# Designing a minibinder against a YCII-related domain-containing protein

The target was a YCII-related domain-containing protein from Nitrobacteraceae.

Target sequence: MLTVVRCLYRPGGADARLSIRDVHLEYMIANRNSLEQGGALMDEDGTVKGMFLILRGNRAEVDSLMANEPYTRAGLFEATTIECFDRFVPHADPRFLEKLLIAAREWIAMNLRNTCSRV

Starting binder sequence: MTLQEEIERFKEELAPFLEAAREIIENSPNPSQKLKNAKTQAALAHRLLELAKTEEAEEKALKDAQEPYRELLEALREAGYDVGQ

In silico complex, binder last:
């Protein structure tokens, strides 16, 4: 199971993270088996505004990992959202999107009486 | 004892255990996840004590450091380190 975590820094939080960034990075390294993907959210000019993670684990494991995460513990975020995530791309099956397309076409044929190319 | 003196004493007590945990984690082939997590929380607590600039922040950082300190000692004991308590 994958979970998306999106954190937005409060005003001053992105700068404040620099004083504990080594502790944060040690935490991420200590838990790298839970990290599918991760990075910084930025404004168009490259100013860091948040943290984005894709994590492996059930909801309780993700909640615990985030509760112990150093930027979170230090109160640097004004908002955090956690959402279950079904990743289509990249996928271990190189034909995954094609299989999804076939399934979608089958659903349309079964559930829409007028399945002509008009839609 | 003043709040600032308590903080300095606490940082001095915590520092050698943080170093011991760092050495075990870096030199063991398979350091426990519990020790790694405990070291992280104690390192954060130590850094927040260093960064506190107001009496309110100092009181909060010292209060918040108690559990991480206790958990670090426990994890070190489980890893075979003699913490003396």
């Amino acid at each position: 199971m994958l979970t998306v975590v999106r954190c937005l820094y409060r005003p001053g939080g992105a700068d404040a993270r620099l004083s504990i960034r080594d502790v944060h990075l040690e935490y991420m390294i200590a838990n790298r088996n839970s990290l599918e993907q991760g990075g910084a959210l930025m404004d168009e000019d490259g100013t860091v505004k948040g943290m984005f993670l894709i994590l492996r684990g059930n909801r309780a494991e993700v909640d615990s990992l985030m509760a112990n995460e150093p930027y979170t513990r230090a109160g640097l975020f004004e908002a955090t959202t956690i959402e279950c995530f079904d990743r289509f791309v990249p996928h271990a099956d190189p034909r995954f999107l094609e299989k999804l397309l076939i399934a979608a076409r089958e659903w349309i044929a079964m559930n829409l009486r007028n399945t002509c190319s008009r839609v | 004892m003043t709040l600032q003196e308590e903080i300095e004493r606490f940082k001095e007590e915590l520092a050698p255990f943080l170093e011991a945990a760092r050495e075990i984690i870096e030199n063991s082939p398979n350091p426990s996840q519990k020790l790694k997590n405990a070291k992280t929380q104690a390192a954060l607590a130590h850094r927040l004590l260093e960064l506190a600039k107001t009496e309110e922040a100092e009181e909060k950082a010292l209060k918040d450091a108690q559990e991480p300190y206790r958990e670090l000692l426990e994890a070190l004991r489980e890893a075979g380190y003699d913490v003396g308590q």

All structures here were predicted, and the binding outcomes were computed from them rather than measured.

## The Asn31 edge and the Ile20 patch

In trial 1, with arginine in place of the binder's Gln33, the design was predicted to bind about as strongly as before. Gln33, on helix 2, had hydrogen-bonded to target Asn31 and the backbone of target Ala30, whereas arginine found no lasting partner. Those bonds therefore seemed dispensable in this setting. The starting sequence remained the working design.

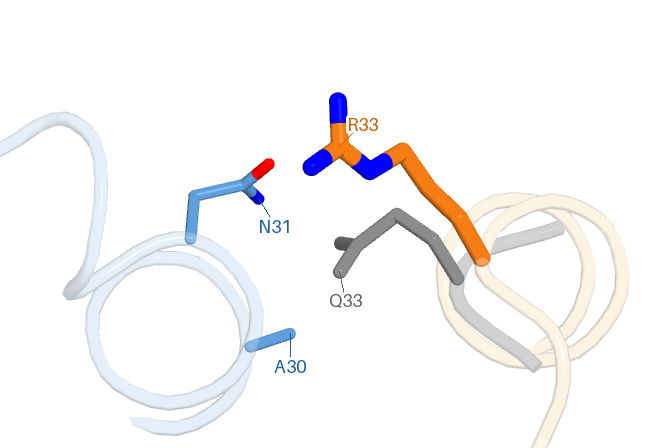
Arginine (orange) in place of binder Gln33 (gray), with target Ala30 and Asn31 in blue. The close-ups each come from a single predicted structure, whose polar contacts are dashed; the text counts only contacts that most of the models share.

Modeling of trial 2 suggested that, with isoleucine in place of Leu44, the binder lost much of its affinity. This helix 2 leucine had rested against target Ile20, Pro70 and Arg73, and the variant could not be placed reliably on the target. Isoleucine is just as large and hydrophobic but branches closer to the backbone, so the site probably depended on shape. Leucine stayed.

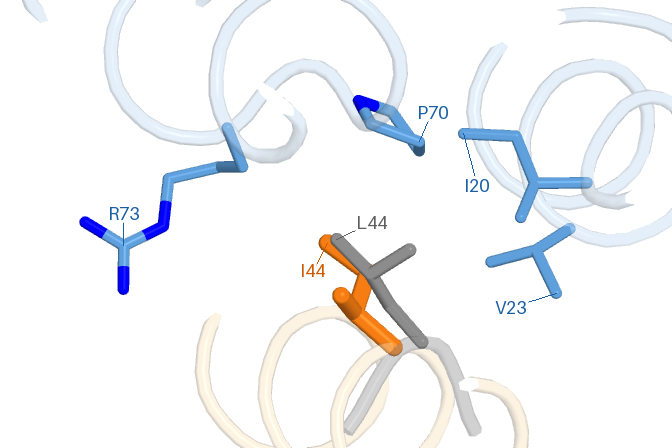
Isoleucine in place of binder Leu44, with target Ile20, Val23, Pro70 and Arg73.

Trial 3 put aspartate in place of Lys36, leucine in place of Ala43 and valine in place of Leu44, and the binder was predicted to bind far less readily. The original residues had touched target Ala30, Val23 and the Ile20 patch, respectively, but the variant had no dependable bound structure. Reversed charge, added bulk or a shortened hydrophobic side chain could each have contributed. None of these mutations was kept.

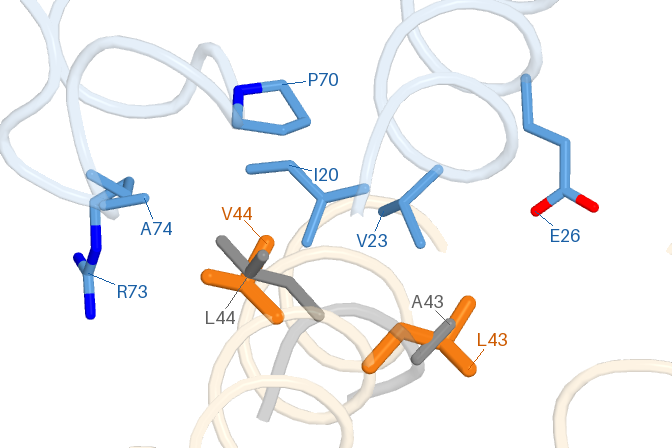
Valine in place of binder Leu44 and leucine in place of Ala43, with target Ile20, Val23, Glu26, Pro70, Arg73 and Ala74.

## Helix 2 from Ala30 to Pro70 on the target

For trial 4, with phenylalanine in place of His46, binding was expected to be stronger than the working design's. Neither side chain at this helix 2 position held a contact with the target, but others shifted. Binder Asn37 now met target Asn68, and binder Gln41 lay against target Arg73. Meanwhile, binder Gln33 lost its bond to the target's Ala30 backbone, and binder Leu44 left target Pro70. The more hydrophobic ring may have acted indirectly, by changing how the helix sat. This variant became the working design.

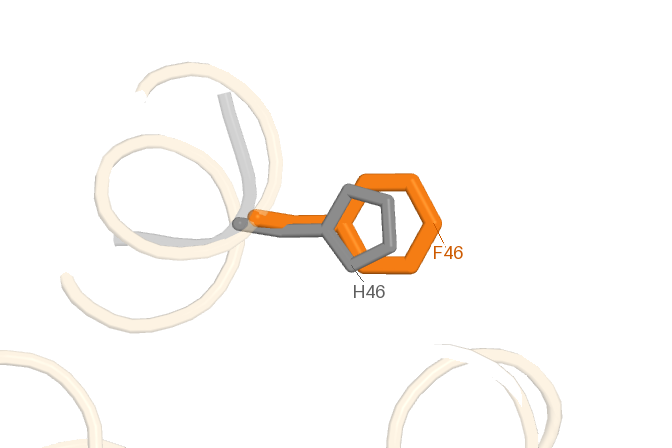
Phenylalanine in place of binder His46, with no target residue near enough to be drawn.

With histidine in place of Gln33, the trial 5 binder was predicted to bind less strongly. The glutamine's remaining hydrogen bond, to target Asn31, disappeared, and histidine formed nothing steady in return. Binder Leu44 regained target Pro70, but binder Lys36 lost a bond to the target's Ala30 backbone, Asn37 left target Asn68, and Thr40 left target Pro70. Since arginine had shed the Asn31 bond harmlessly in the starting sequence, this wider disturbance may have mattered more. Gln33 was retained.

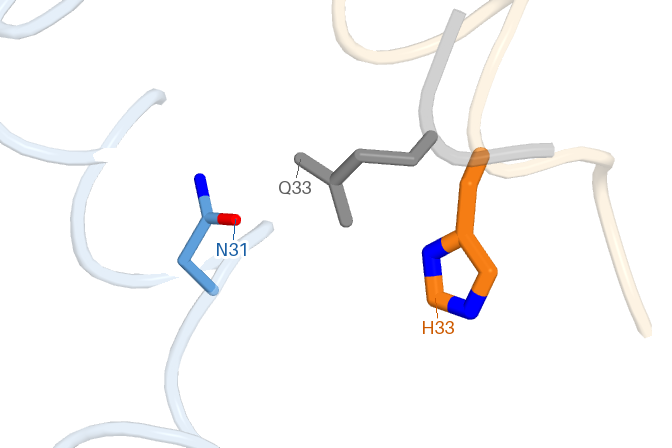
Histidine in place of binder Gln33, with target Asn31.

In trial 6, modeling indicated that tyrosine in place of Asn37 cost the binder much of its affinity. The asparagine, on helix 2, had touched only target Asn68. Tyrosine kept that contact, reached target Tyr27 and Leu65, and hydrogen-bonded to target Ser64. These added contacts did not explain the loss, and showed that touching more of the target need not improve a design. The mutation was dropped.

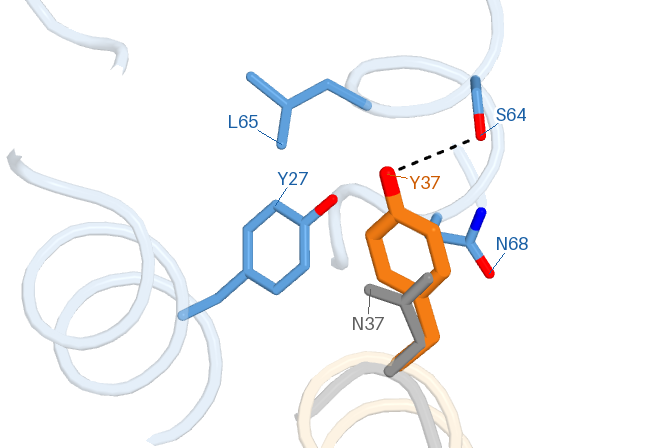
Tyrosine in place of binder Asn37, with target Tyr27, Ser64, Leu65 and Asn68.

Trial 7 introduced methionine in place of Lys36, and the predicted complex formed less readily. Methionine still lay against target Ala30 but, lacking lysine's amino group, could not donate a hydrogen bond to its backbone. Binder Leu44 recovered target Pro70, while Asn37 and Gln41 lost their packing against target Asn68 and Arg73, respectively. The lysine's polar tip probably helped seat this end of helix 2, and it stayed.

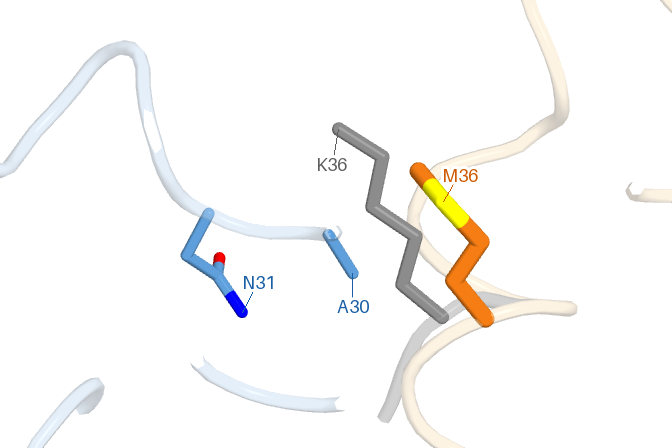
Methionine in place of binder Lys36, with target Ala30 and Asn31.

For the trial 8 variant, with methionine in place of Leu44, expected binding was far weaker than the working design's. Leucine had been nestled against target Ile20, and with methionine no convincing arrangement of the complex emerged. As with isoleucine, hydrophobic character alone appeared insufficient, and a flexible, unbranched chain may have fitted the site poorly. The working design was unchanged.

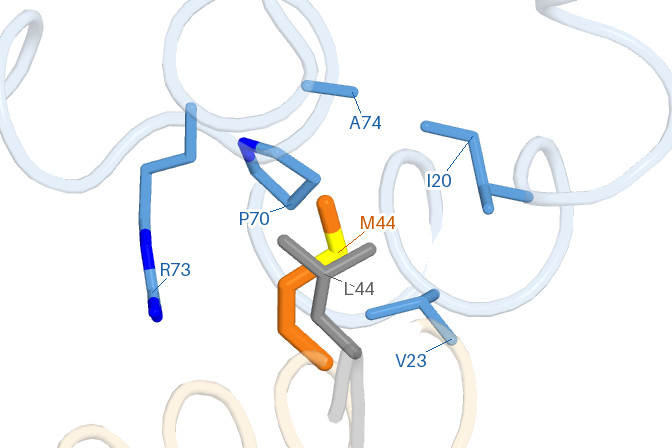
Methionine in place of binder Leu44, with target Ile20, Val23, Pro70, Arg73 and Ala74.

Given asparagine in place of Gln33 in trial 9, the binder was predicted to hold the target less strongly. The shorter amide did not maintain the bond to target Asn31. The surrounding changes matched those seen with histidine: binder Leu44 regained target Pro70, while Lys36, Asn37 and Thr40 lost the same contacts. Both shorter replacements thus seemed to unsettle the helix, although the longer arginine had been tried only before Phe46 was introduced. Glutamine was kept.

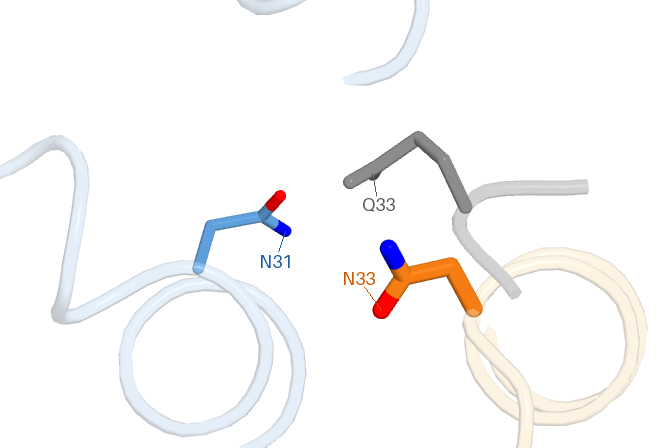
Asparagine in place of binder Gln33, with target Asn31.

Trial 10 modeled serine in place of Asn37 and suggested a steep loss of affinity. Asparagine had leaned on target Asn68, whereas the serine variant's position on the target was uncertain. With both a smaller and a larger residue faring badly, the site appeared to suit asparagine's intermediate size or its amide. Serine was not carried forward.

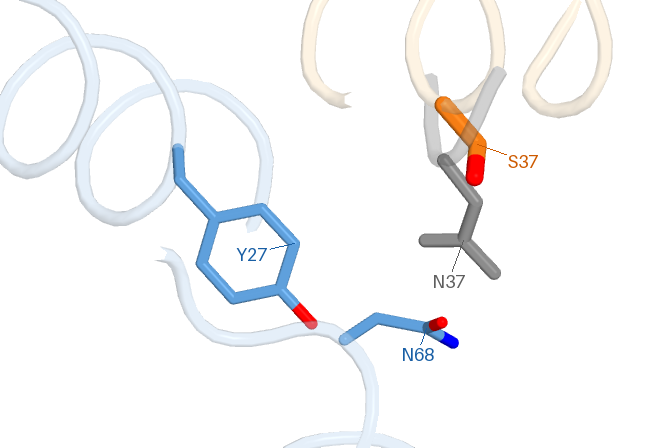
Serine in place of binder Asn37, with target Tyr27 and Asn68.

## The Ser19 end and the neighborhood of Arg73

Trial 11 combined tyrosine in place of Asn37, phenylalanine in place of Leu44 and valine in place of Leu51, and the binder was expected to engage the target far less readily. The replaced helix 2 residues had contacted target Asn68, Ile20 and Ser19, respectively, and the new complex was too uncertain to interpret. Tyr37 had already been costly alone, so the result said little about either of the other mutations. All were discarded.

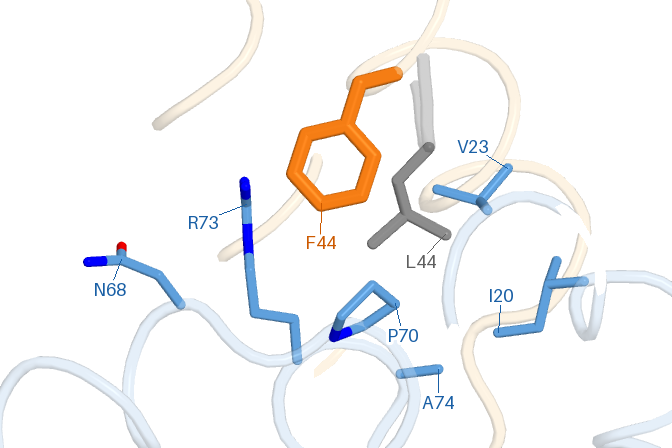
Phenylalanine in place of binder Leu44, with target Ile20, Val23, Asn68, Pro70, Arg73 and Ala74.

With alanine in place of Arg47 in trial 12, predicted binding fell far below the working design's. This helix 2 arginine had formed a salt bridge with target Asp22, hydrogen-bonded to the backbone of target Ser19 and lain along target Ile20. Alanine has neither the charge nor the reach for that role, which probably explained why no reliable binding mode was found. Arg47 stayed.

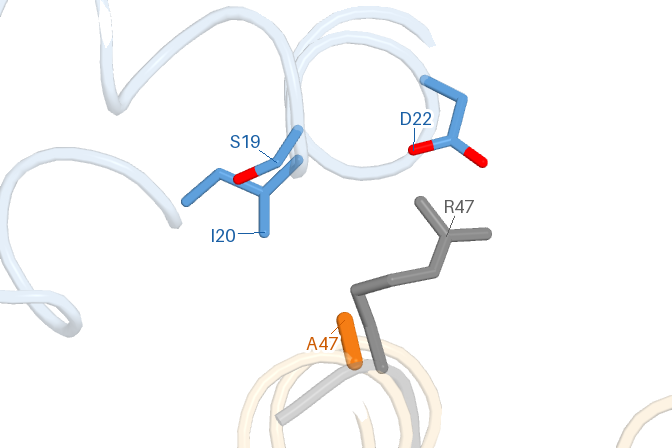
Alanine in place of binder Arg47, with target Ser19, Ile20 and Asp22.

In trial 13, with phenylalanine in place of Leu48, valine in place of Ala65 and leucine in place of Tyr69, the binder was predicted to bind far more strongly. None of the old residues had made steady contact with the target. Phe48, on helix 2, only grazed target Ala74, and Val65 and Leu69, on helix 3, made no lasting contact. So little new contact hardly accounted for the gain. Better packing within the binder was one possibility, but no mutation could be credited individually. All three entered the working design.

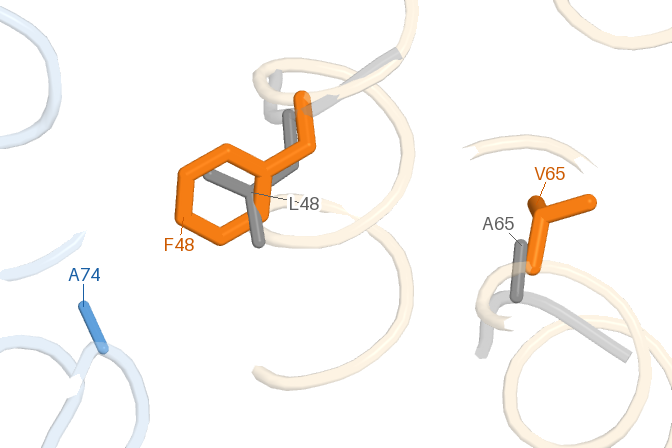
Phenylalanine in place of binder Leu48 and valine in place of Ala65, with target Ala74.

Modeling in trial 14 pointed to a large drop in affinity with isoleucine in place of Arg47. Arginine had still been engaging target Ser19, Ile20 and Asp22, and without it the binder again lacked a trustworthy placement. Isoleucine offered more hydrophobic surface than alanine but no charge or side-chain hydrogen bonds, suggesting that arginine's long reach and charged head were what counted. The mutation was set aside.

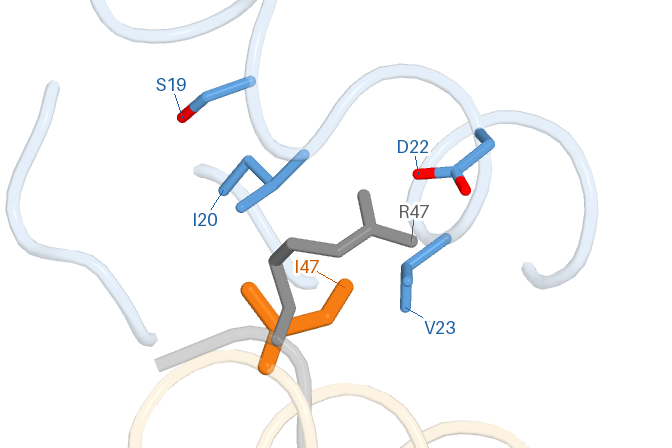
Isoleucine in place of binder Arg47, with target Ser19, Ile20, Asp22 and Val23.

Trial 15 placed asparagine in place of Gln41, and the binder was expected to bind about as readily as before. The helix 2 glutamine had hydrogen-bonded to the backbone of target Asn68, and had both bonded to and rested against target Arg73. Asparagine still bonded to both residues and stayed against Arg73, so either amide length seemed adequate. With no clear gain, the working design kept Gln41.

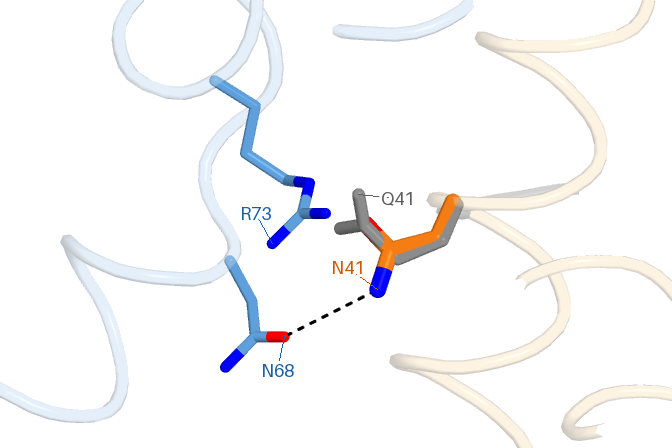
Asparagine in place of binder Gln41, with target Asn68 and Arg73.

## Around the target's Val23 and Glu26

For trial 16, with serine in place of Ala43, expected binding was weaker than the working design's. Both residues sat against target Val23 from helix 2, so no lost contact explained the difference. Serine may have brought an unpartnered hydroxyl against a nonpolar surface, and it also favors helices less than alanine does. Ala43 was retained.

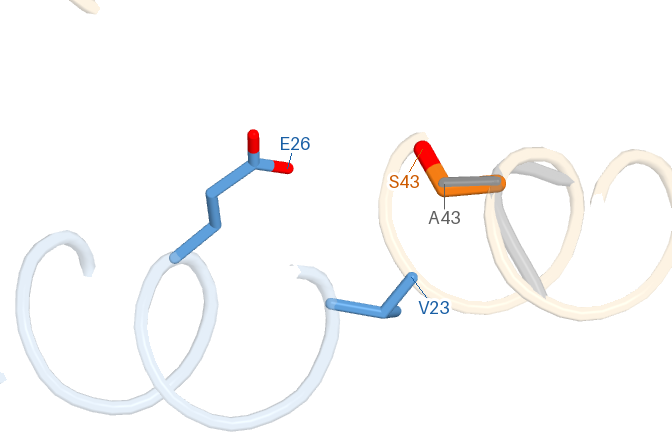
Serine in place of binder Ala43, with target Val23 and Glu26.

With phenylalanine in place of the binder's Glu26 in trial 17, the design was predicted to bind more strongly. This helix 1 glutamate had no steady partner on the target, whereas the ring lay across target Glu26, Ile29 and Ala30. Binder Arg22, also on helix 1, now touched target Glu26 and formed a salt bridge with it, although binder Arg47 lost its packing against target Ile20. Covering nonpolar surface and removing a negative charge near the target's glutamate could both have helped. The mutation was adopted.

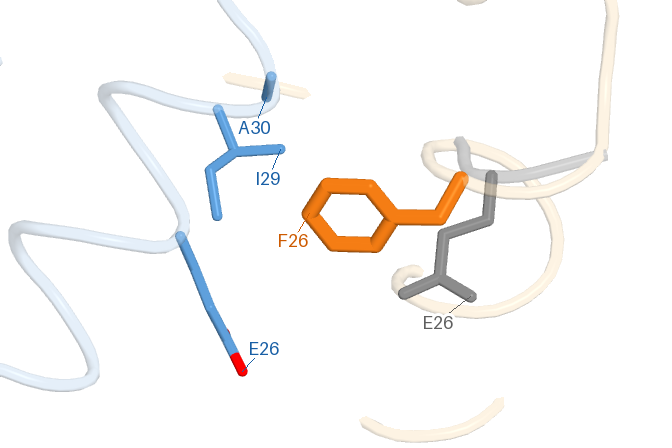
Phenylalanine in place of binder Glu26, with target Glu26, Ile29 and Ala30.

## What the predictions favor

The trial 17 design was the best overall, carrying Phe26, Phe46, Phe48, Val65 and Leu69. Its modeled interface was confident, and its predicted binding was far stronger than the starting binder's.

Final binder sequence: MTLQEEIERFKEELAPFLEAAREIIFNSPNPSQKLKNAKTQAALAFRFLELAKTEEAEEKALKDVQEPLRELLEALREAGYDVGQ

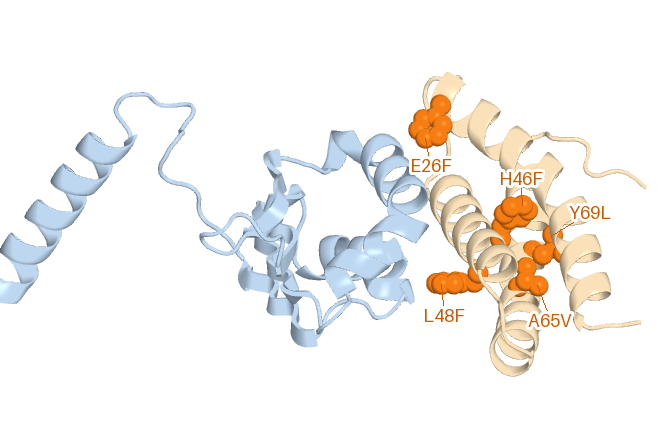
The final complex, with the target in pale blue, the binder in pale orange and side chains that differ from the start as orange spheres.

The predictions favored an interface carried by binder helix 2. Its most sensitive positions called for leucine at 44 against target Ile20, arginine at 47 for target Asp22 and the Ser19 backbone, and asparagine at 37 beside target Asn68. Alanine at 43 suited target Val23, lysine at 36 suited the Ala30 backbone, and either amide served at 41 near target Asn68 and Arg73. At 33, glutamine facing target Asn31 was preferred over histidine or asparagine. Binder Lys39, Thr40 and Leu51 also contacted the target, at Glu26, at Tyr27 and Pro70, and at Ser19, respectively, but were never tested alone.

Beyond that face, the predictions favored an aromatic ring at binder position 26 over target Ile29 and Ala30, with binder Arg22 pairing with target Glu26. They also favored Phe46 and the combination of Phe48, Val65 and Leu69, despite little or no direct contact. They argued against reshaping the binder's Leu44, resizing Asn37, removing the charged tips of Arg47 or Lys36, and adding a hydroxyl at 43.